Nanobody substitutions at a helical surface of MgsR

The binder covers a mostly helical patch of the bacterial regulatory protein MgsR, where leucines and methionines lie among glutamines, asparagines and a few charged side chains. It is a nanobody of 119 residues that meets this surface with all three CDR loops and part of its framework. All structures and binding effects described here are computed, and none has been measured.

Target sequence: MKFYGYKKCGTCRKAMKWLDEKNIAYDFIDITEQPPKQVELKKALAAGYQINDLFNKSGGQYRELNMKEQLPTMSPKEALKLLTGNGYLVKRPLCLDGANVTVGFNAVAYEETWG

Starting nanobody: QVQLQESGGGLVQAGGSLRLSCAASGYISSIYMMGWYRQAPGKEREFVAGIYNVGVTGYADSVKGRFTISRDNAKNTVYLQMNSLKPEDTAVYYCAAHVIPGGLLYTYWGQGTQVTVSS

Predicted complex (target, then binder):
């Protein structure tokens, strides 16, 4: 499992704690240094997430860049280009193993996908 | 440090057009996104349009289809072409440069240029 996250992020720590308690192995990748690739973000869309769900809406950069106003005026391709170029905008944690993908942390979704 | 100089504001009749310019100087290699904001009397400053270093553009819903943001990299200048202007577009327009040193967002502002649209 690839785990794209940020160690100072509380949601990422909750997700890692859940995985550790279940003895599920993962490879931690710092999302601010190595943003997800376009193909990986497309896997999240294929799993049923919307383009807006891939953005870190609670983040400072999201707010200060006015992303809420801009996203409806962008194509999905343009929005993906911003995410691959700036890991601070990506919703975290992002977990991938084969076709299985989760965006953010939700205990019900983690049980269904990783449990 | 980034310095921004706006130009191109003025008085225009409704339905008319204006083109704003914003020339950037200083430490411009760090600019992630340049944008236009506007502030009408008694209102908060609001986002109008932005252009990212990777060339993606974004707009406020109120101006989409009427305004176009563009960039001349050789001149380090961003333009806002404003067409089909309405009296509600009347505001001071500010150029902004957003930089991300070390992951923290910082914004440099121009002095603003007045746009007045008469009915």
């Amino acid at each position: 499992m690839k785990f794209y996250g940020y160690k100072k992020c509380g949601t990422c720590r909750k997700a890692m704690k859940w995985l550790d308690e279940k003895n599920i192995a993962y490879d931690f990748i710092d999302i601010t240094e190595q943003p997800p690739k376009q193909v990986e973000l497309k896997k999240a869309l294929a799993a049923g997430y919307q383009i807006n769900d891939l953005f870190n809406k609670s983040g400072g950069q999201y707010r200060e860049l006015n992303m809420k106003e801009q996203l409806p005026t962008m194509s999905p391709k343009e929005a993906l280009k911003l995410l691959t170029g700036n890991g601070y905008l990506v919703k975290r944690p992002l977990c991938l193993d084969g076709a299985n993908v989760t965006v953010g942390f939700n205990a019900v979704a983690y049980e269904e996908t990783w449990g | 440090q980034v310095q921004l100089q706006e130009s191109g504001g003025g008085l225009v009749q409704a339905g008319g057009s204006l083109r704003l310019s914003c020339a950037a100087s200083g430490y411009i290699s760090s600019i992630y996104m340049m944008g236009w904001y506007r502030q009408a009397p008694g209102k908060e400053r609001e986002f109008v349009a932005g252009i990212y270093n990777v060339g993606v553009t974004g707009y406020a819903d109120s101006v989409k289809g009427r305004f176009t943001i563009s960039r001349d990299n050789a001149k380090n200048t961003v333009y806002l072409q404003m067409n089909s202007l309405k009296p509600e577009d009347t505001a001071v327009y500010y150029c902004a440069a957003h930089v991300i040193p070390g992951g923290l967002l910082y914004t440099y502002w121009g002095q603003g240029t007045q746009v007045t649209v008469s009915s």

Numbering runs sequentially along each chain, without an antibody numbering scheme. Every substitution is in the binder, and each variant is built on and compared with the template, the best design up to that point.

The first variant changes valine 56 to methionine and threonine 57 to phenylalanine, both in CDR2. Val56 rests against the target's Met74, Glu78, Lys81 and Leu82, while Thr57 only grazes Met74. For this pair, the model expects binding to fall sharply. No reliable bound arrangement emerges. Methionine may be too long for the space valine occupies, but its effect cannot be separated from that of the new ring beside it.

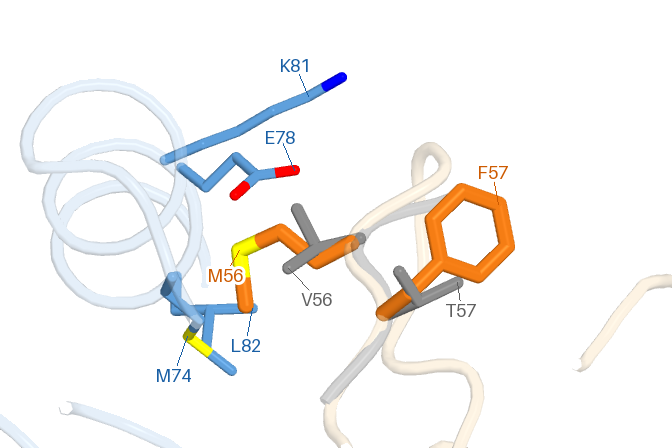
Valine 56 to methionine and threonine 57 to phenylalanine are laid onto the template's pose, with old side chains gray, new ones orange and the target's Met74, Glu78, Lys81 and Leu82 blue. Each close-up shows one of several predicted models, with close polar atoms joined by dashes; the text goes by what most predictions agree on, which may be fewer bonds.

Glycine 58 to threonine adds a side chain where CDR2 lightly brushes the target's Gln70, Thr73 and Met74. Upon this substitution, the complex is predicted to form much less readily. Thr58 hydrogen bonds to Gln70 and lies against it and Met74, and the binder's Tyr32 gains contacts too. However, the target's Thr73 loses both its hydrogen bond to the binder's Tyr59 backbone and its contact with the binder's Lys64. The added bulk probably pushes this stretch out of position.

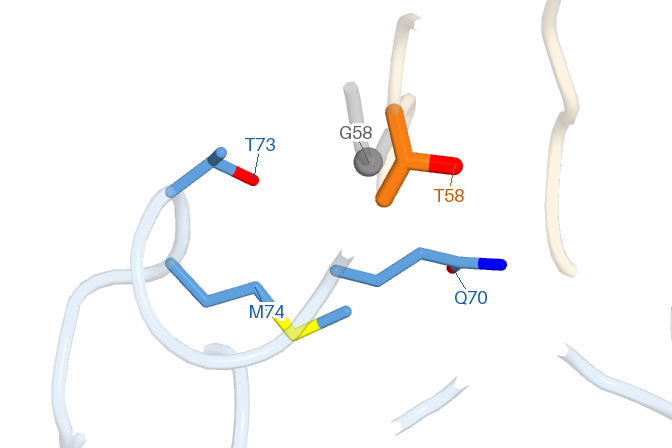
Glycine 58 to threonine is shown with the target's Gln70, Thr73 and Met74.

Methionine 34 to valine alters a CDR1 residue that makes no lasting contact with the target. The resulting nanobody is predicted to be a tighter binder than the template, and Val34 is carried forward. Valine also stays clear of MgsR, but the binder's Tyr52 now reaches the target's Met67. Position 34 usually faces into a nanobody's core, so the benefit may come indirectly from a change in how the loops sit.

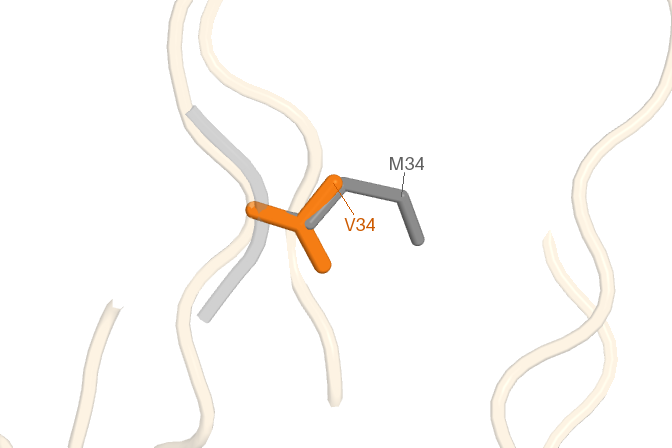
Methionine 34 to valine is shown, with no target residue near enough to be drawn.

Methionine 33 to phenylalanine in CDR1 comes with glycine 103 to serine in CDR3. Met33 lies on the target's Leu65, and Gly103 makes a backbone hydrogen bond to the target's Gln61. In simulations of the complex, this variant binds far less favorably than the template. The model cannot place it with confidence. A rigid ring may fit Leu65 less well than flexible methionine, though the serine could also be responsible.

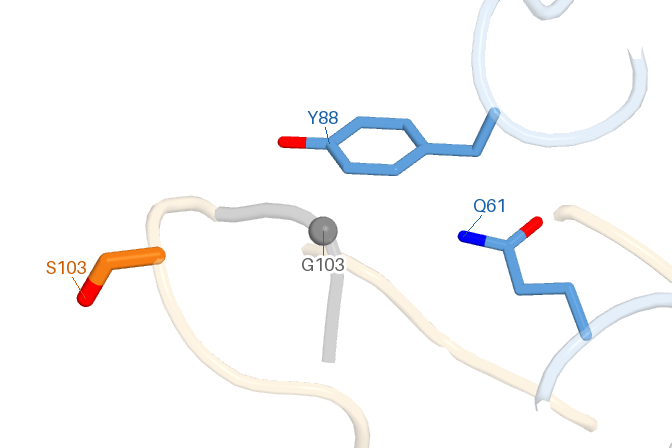
Glycine 103 to serine is laid onto the template's pose beside the target's Gln61 and Tyr88.

Glycine 58 to asparagine and tyrosine 59 to glutamate change adjacent CDR2 residues. Gly58 skims the target's Gln70, Thr73 and Met74, while Tyr59 touches Thr73 and makes a backbone hydrogen bond to it. For this variant, we'd expect binding to be much weaker than the template's. There is no dependable structure to inspect. Crowding at 58 is a plausible cause, as is replacing an aromatic ring with a charge at 59.

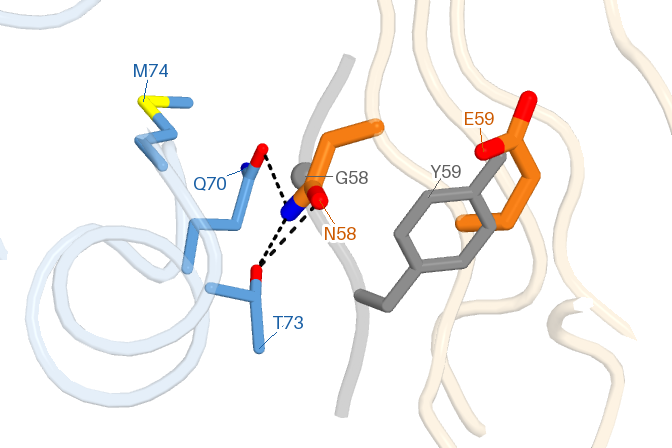
Glycine 58 to asparagine and tyrosine 59 to glutamate appear with the target's Gln70, Thr73 and Met74.

Glycine 58 to leucine and glycine 103 to alanine replace the CDR2 glycine beside the target's Gln70 and the CDR3 glycine bonded to its Gln61. For these substitutions, the model expects binding to drop steeply. The bound geometry is uncertain and neither change is isolated, although leucine would need even more room at 58 than threonine.

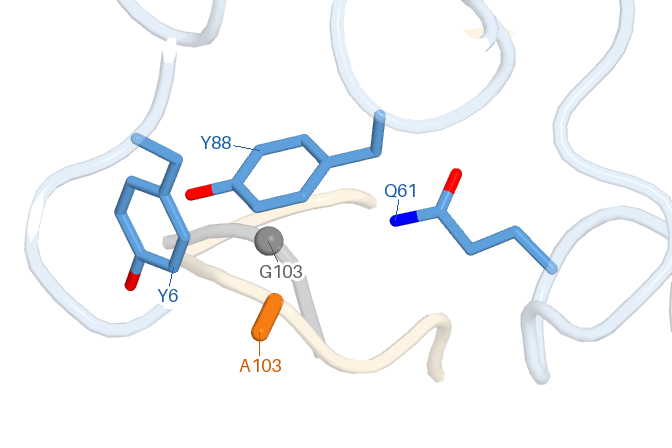
Glycine 103 to alanine is shown with the target's Tyr6, Gln61 and Tyr88.

Isoleucine 100 to asparagine puts an amide in place of a CDR3 hydrocarbon side chain that leans on the target's Gln61. With this change, the modelled complex forms far less readily. Asn100 hydrogen bonds to the target's Gln61 and Asn86, while a backbone hydrogen bond between the binder's Val54 and the target's Lys81 disappears. Polar groups must give up water to pair with each other, so the new bonds may not repay the lost packing and backbone contact.

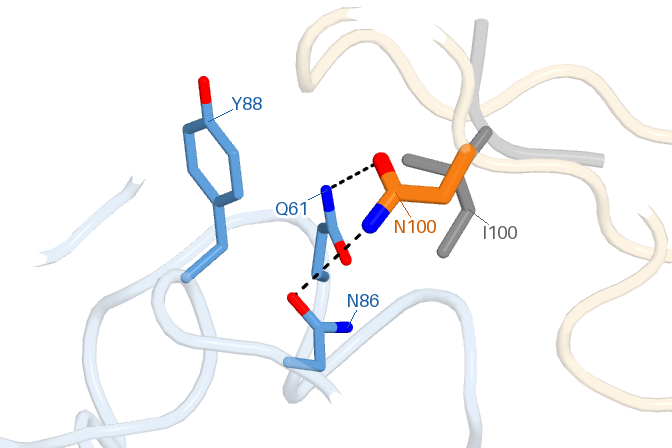
Isoleucine 100 to asparagine is shown with the target's Gln61, Asn86 and Tyr88.

Tyrosine 32 to phenylalanine and tyrosine 52 to phenylalanine remove a hydroxyl each from CDR1 and CDR2. Tyr32 touches the target's Leu65 and Asn86, hydrogen bonding to the latter. Tyr52 sits among the target's Met67, Gln70 and Leu82 and hydrogen bonds to Gln70. The result is a tighter predicted binder than the template, and both substitutions are kept. The two hydrogen bonds vanish, but Phe32 adds contact with the target's Leu89 and Phe52 with its Met74. Better nonpolar packing is the likely gain, though this variant does not show which ring supplies it.

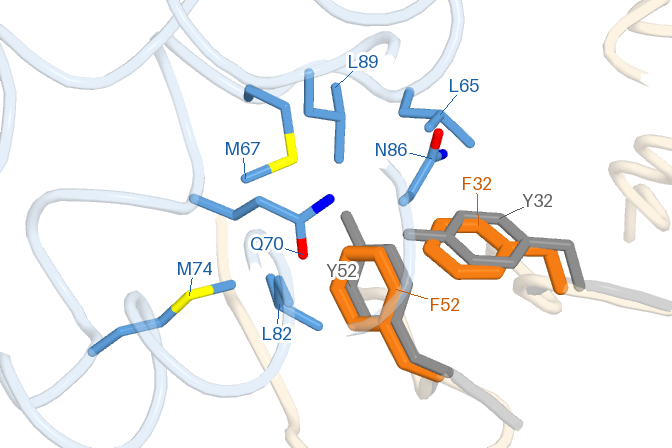
Tyrosine 32 to phenylalanine and tyrosine 52 to phenylalanine appear among the target's Leu65, Met67, Gln70, Met74, Leu82, Asn86 and Leu89.

Valine 54 to tryptophan enlarges a CDR2 residue that touches the target's Lys81 and makes a backbone hydrogen bond to it. In simulations, this variant binds much less favorably than the template. Trp54 contacts the target's Lys81 and Leu82 but lacks the hydrogen bond. Despite some gains elsewhere, the binder's Phe32, Phe52 and Val56 lose the target's Leu89, Met67 and Leu82, respectively. The large indole seems to make room for itself at the expense of existing packing.

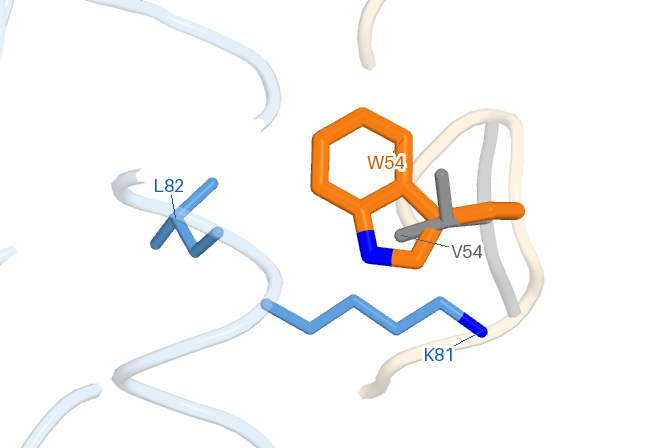
Valine 54 to tryptophan is shown with the target's Lys81 and Leu82.

Phenylalanine 32 to tyrosine is paired with tyrosine 59 to phenylalanine. Phe32 contacts the target's Leu65, Asn86 and Leu89, and Tyr59 holds the target's Thr73 through a backbone hydrogen bond. Here we'd expect binding to be stronger than the template's, and the variant takes its place. Tyr32 recovers its hydrogen bond to Asn86 and gives up Leu89, Phe59 keeps the backbone bond, and the binder's Ile100 loses contact with the target's Gln61. The restored hydrogen bond may help, but the two contributions remain unresolved.

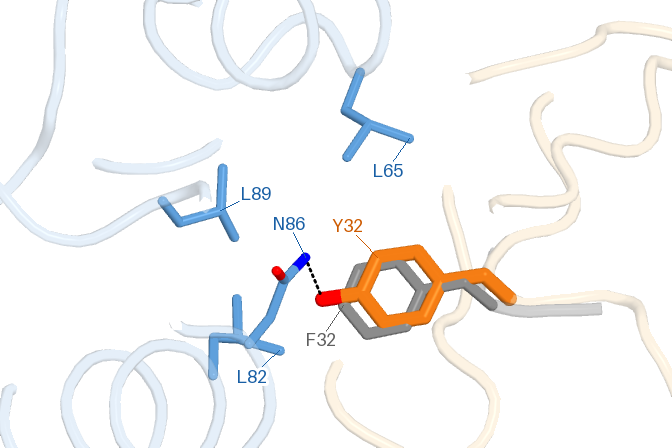
Phenylalanine 32 to tyrosine is shown with the target's Leu65, Leu82, Asn86 and Leu89.

Phenylalanine 52 to asparagine accompanies glycine 103 to tryptophan. Phe52 nestles among the target's Met67, Gln70, Met74 and Leu82, while Gly103 bonds to its Gln61. The model expects binding to fall a long way, and it finds no convincing placement. A small amide probably cannot replace the ring's nonpolar surface, and tryptophan may separately disturb CDR3.

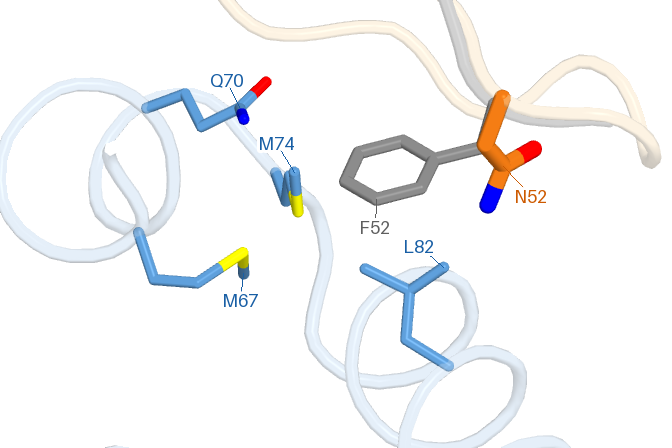
Phenylalanine 52 to asparagine is laid onto the template's pose with the target's Met67, Gln70, Met74 and Leu82.

Phenylalanine 52 to valine and valine 56 to tyrosine redistribute bulk between two residues that both touch the target's Met74 and Leu82. Upon this exchange, the complex is predicted to form far less readily. The new contacts cannot be assigned reliably. Valine may leave a gap at 52, tyrosine may crowd the site at 56, or both.

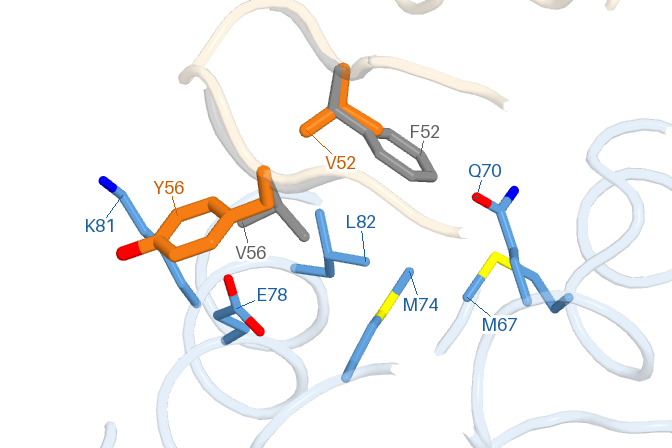
Phenylalanine 52 to valine and valine 56 to tyrosine are laid onto the template's pose with the target's Met67, Gln70, Met74, Glu78, Lys81 and Leu82.

Tyrosine 32 to phenylalanine and glycine 103 to isoleucine alter residues that hydrogen bond to the target's Asn86 and Gln61, respectively. The resulting nanobody is computed to be a looser binder than the template. Phe32 again trades the Asn86 bond for contact with the target's Leu89. Ile103 keeps the Gln61 bond, touches the target's Tyr6 and Tyr88, and adds a backbone hydrogen bond to Tyr88, while the binder's Ile100 and Gly102 also engage Gln61. These added contacts do not explain the decline, which may reflect the missing hydroxyl or strain in CDR3.

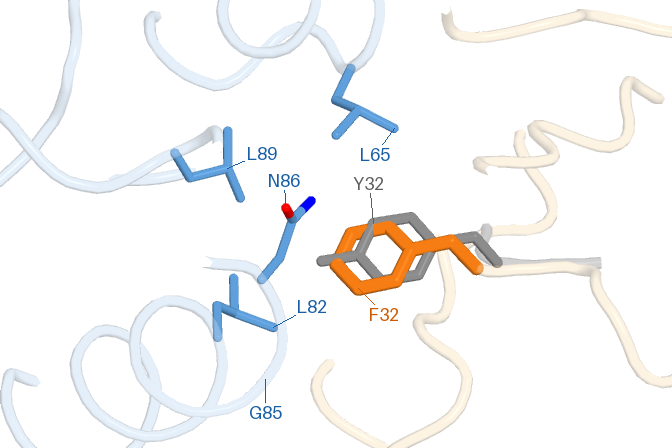
Tyrosine 32 to phenylalanine is shown with the target's Leu65, Leu82, Asn86 and Leu89.

Glycine 58 to serine introduces a small polar side chain where glycine just reaches the target's Gln70, Thr73 and Met74. In the simulated complex, this variant binds far less favorably than the template. Ser58 hydrogen bonds to Gln70, and the binder's Thr107 to the target's Glu64. Yet Thr73 loses its links to the binder's Phe59 and Lys64, and the binder's Tyr32 loses its bond to the target's Asn86. The resemblance to threonine suggests that even a small side chain here displaces the binder.

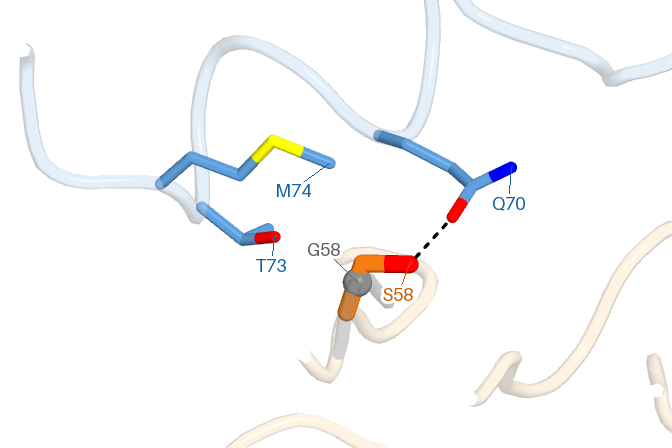
Glycine 58 to serine is shown with the target's Gln70, Thr73 and Met74.

Glycine 58 to methionine places a flexible, nonpolar side chain at the same close approach to the target's Gln70, Thr73 and Met74. For this variant, we'd expect much weaker binding than the template's. No trustworthy bound structure results. Since polar and nonpolar replacements both fare badly, lack of space is the simplest explanation.

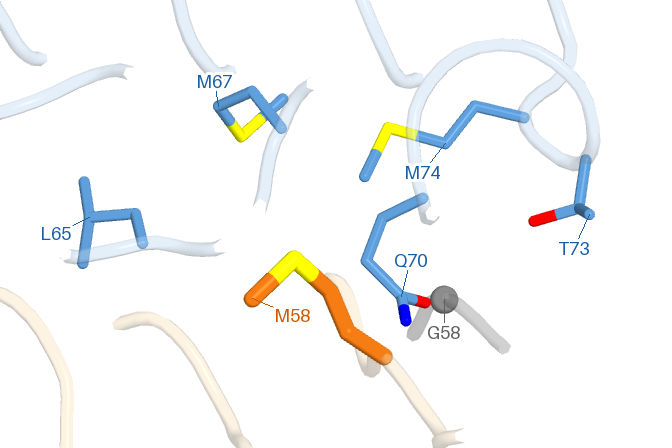
Glycine 58 to methionine is shown with the target's Leu65, Met67, Gln70, Thr73 and Met74.

Phenylalanine 52 to aspartate puts a carboxylate where the ring meets the target's Met67, Gln70, Met74 and Leu82. For this substitution, the model expects binding to fall heavily, and it settles on no clear arrangement. Aspartate probably forfeits the packing while bringing a charge into largely nonpolar surroundings.

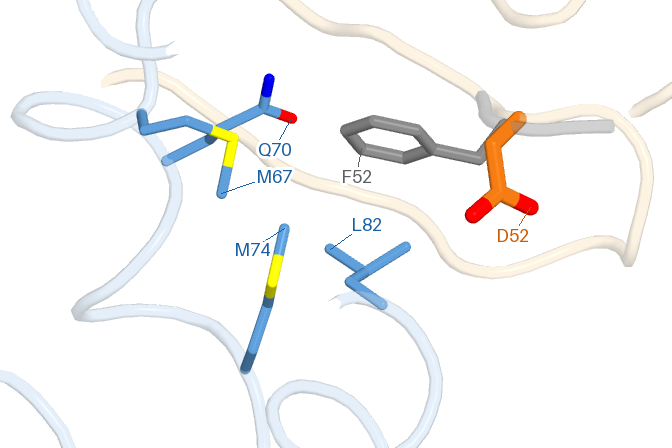
Phenylalanine 52 to aspartate is laid onto the template's pose with the target's Met67, Gln70, Met74 and Leu82.

Phenylalanine 52 to tyrosine returns a hydroxyl to the ring lying against those same target residues. Upon this substitution, the complex is predicted to form much less readily. Tyr52 regains its hydrogen bond to the target's Gln70 but loses Met74, while the binder's Phe59 and Ile100 pick up contacts with the target's Thr73 and Gln61. The hydroxyl apparently costs more in fit and lost hydration than its bond returns. This isolated change suggests that Phe52 contributes to the earlier gain from replacing both tyrosines.

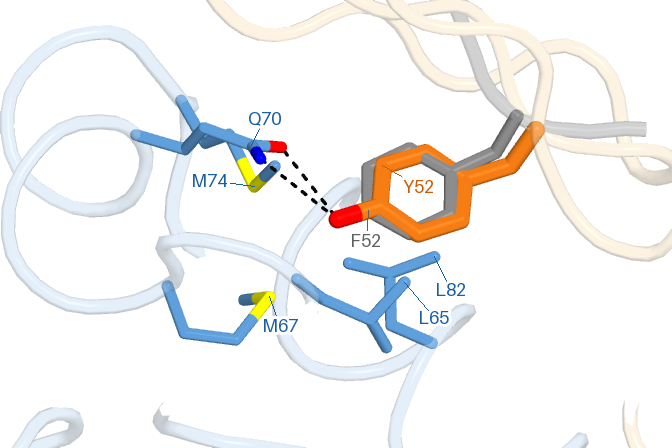
Phenylalanine 52 to tyrosine is shown with the target's Leu65, Met67, Gln70, Met74 and Leu82.

The best design overall carries methionine 34 to valine, tyrosine 52 to phenylalanine and tyrosine 59 to phenylalanine, with Tyr32 as in the start. Its predicted binding is far better than the starting nanobody's, and its interface is modelled with confidence.

Final nanobody: QVQLQESGGGLVQAGGSLRLSCAASGYISSIYMVGWYRQAPGKEREFVAGIFNVGVTGFADSVKGRFTISRDNAKNTVYLQMNSLKPEDTAVYYCAAHVIPGGLLYTYWGQGTQVTVSS

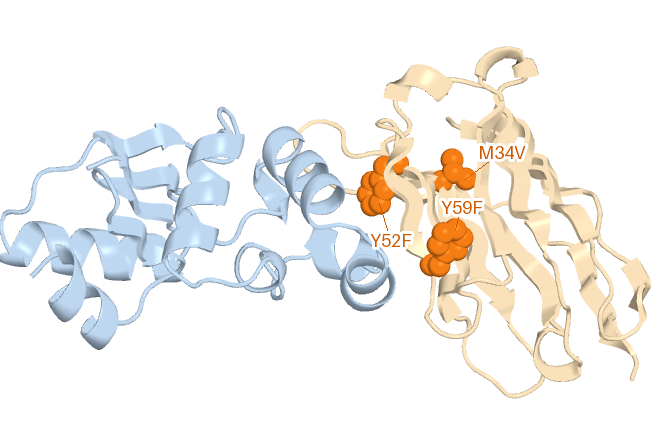
The whole final complex shows the target in pale blue and the binder in pale orange, with side chains that differ from the start as orange spheres.

For this face of MgsR, the predictions favor a plain aromatic ring at binder position 52, set against the target's Met67, Gln70, Met74 and Leu82. They favor compact valine at 54 and, on evidence from paired substitutions only, at 56. Glycine is preferred at 58, probably because it lets the backbone at 59 reach the target's Thr73, a bond that phenylalanine preserves. Away from the interface, valine is preferred to methionine at 34.

The favored design also uses Tyr32 to bond with the target's Asn86, Met33 to cover its Leu65 and Gly103 to bond with its Gln61, though none of these is varied alone. The binder's Tyr37, Phe47, Lys64, His98 and Leu105 complete the interface and remain untested. The predictions argue against a hydroxyl or negative charge at 52, a bulky ring at 54, a side chain at 58 and asparagine in place of isoleucine at 100. A new hydrogen bond to this surface is repeatedly predicted to be a poor trade when it costs existing packing or a backbone contact.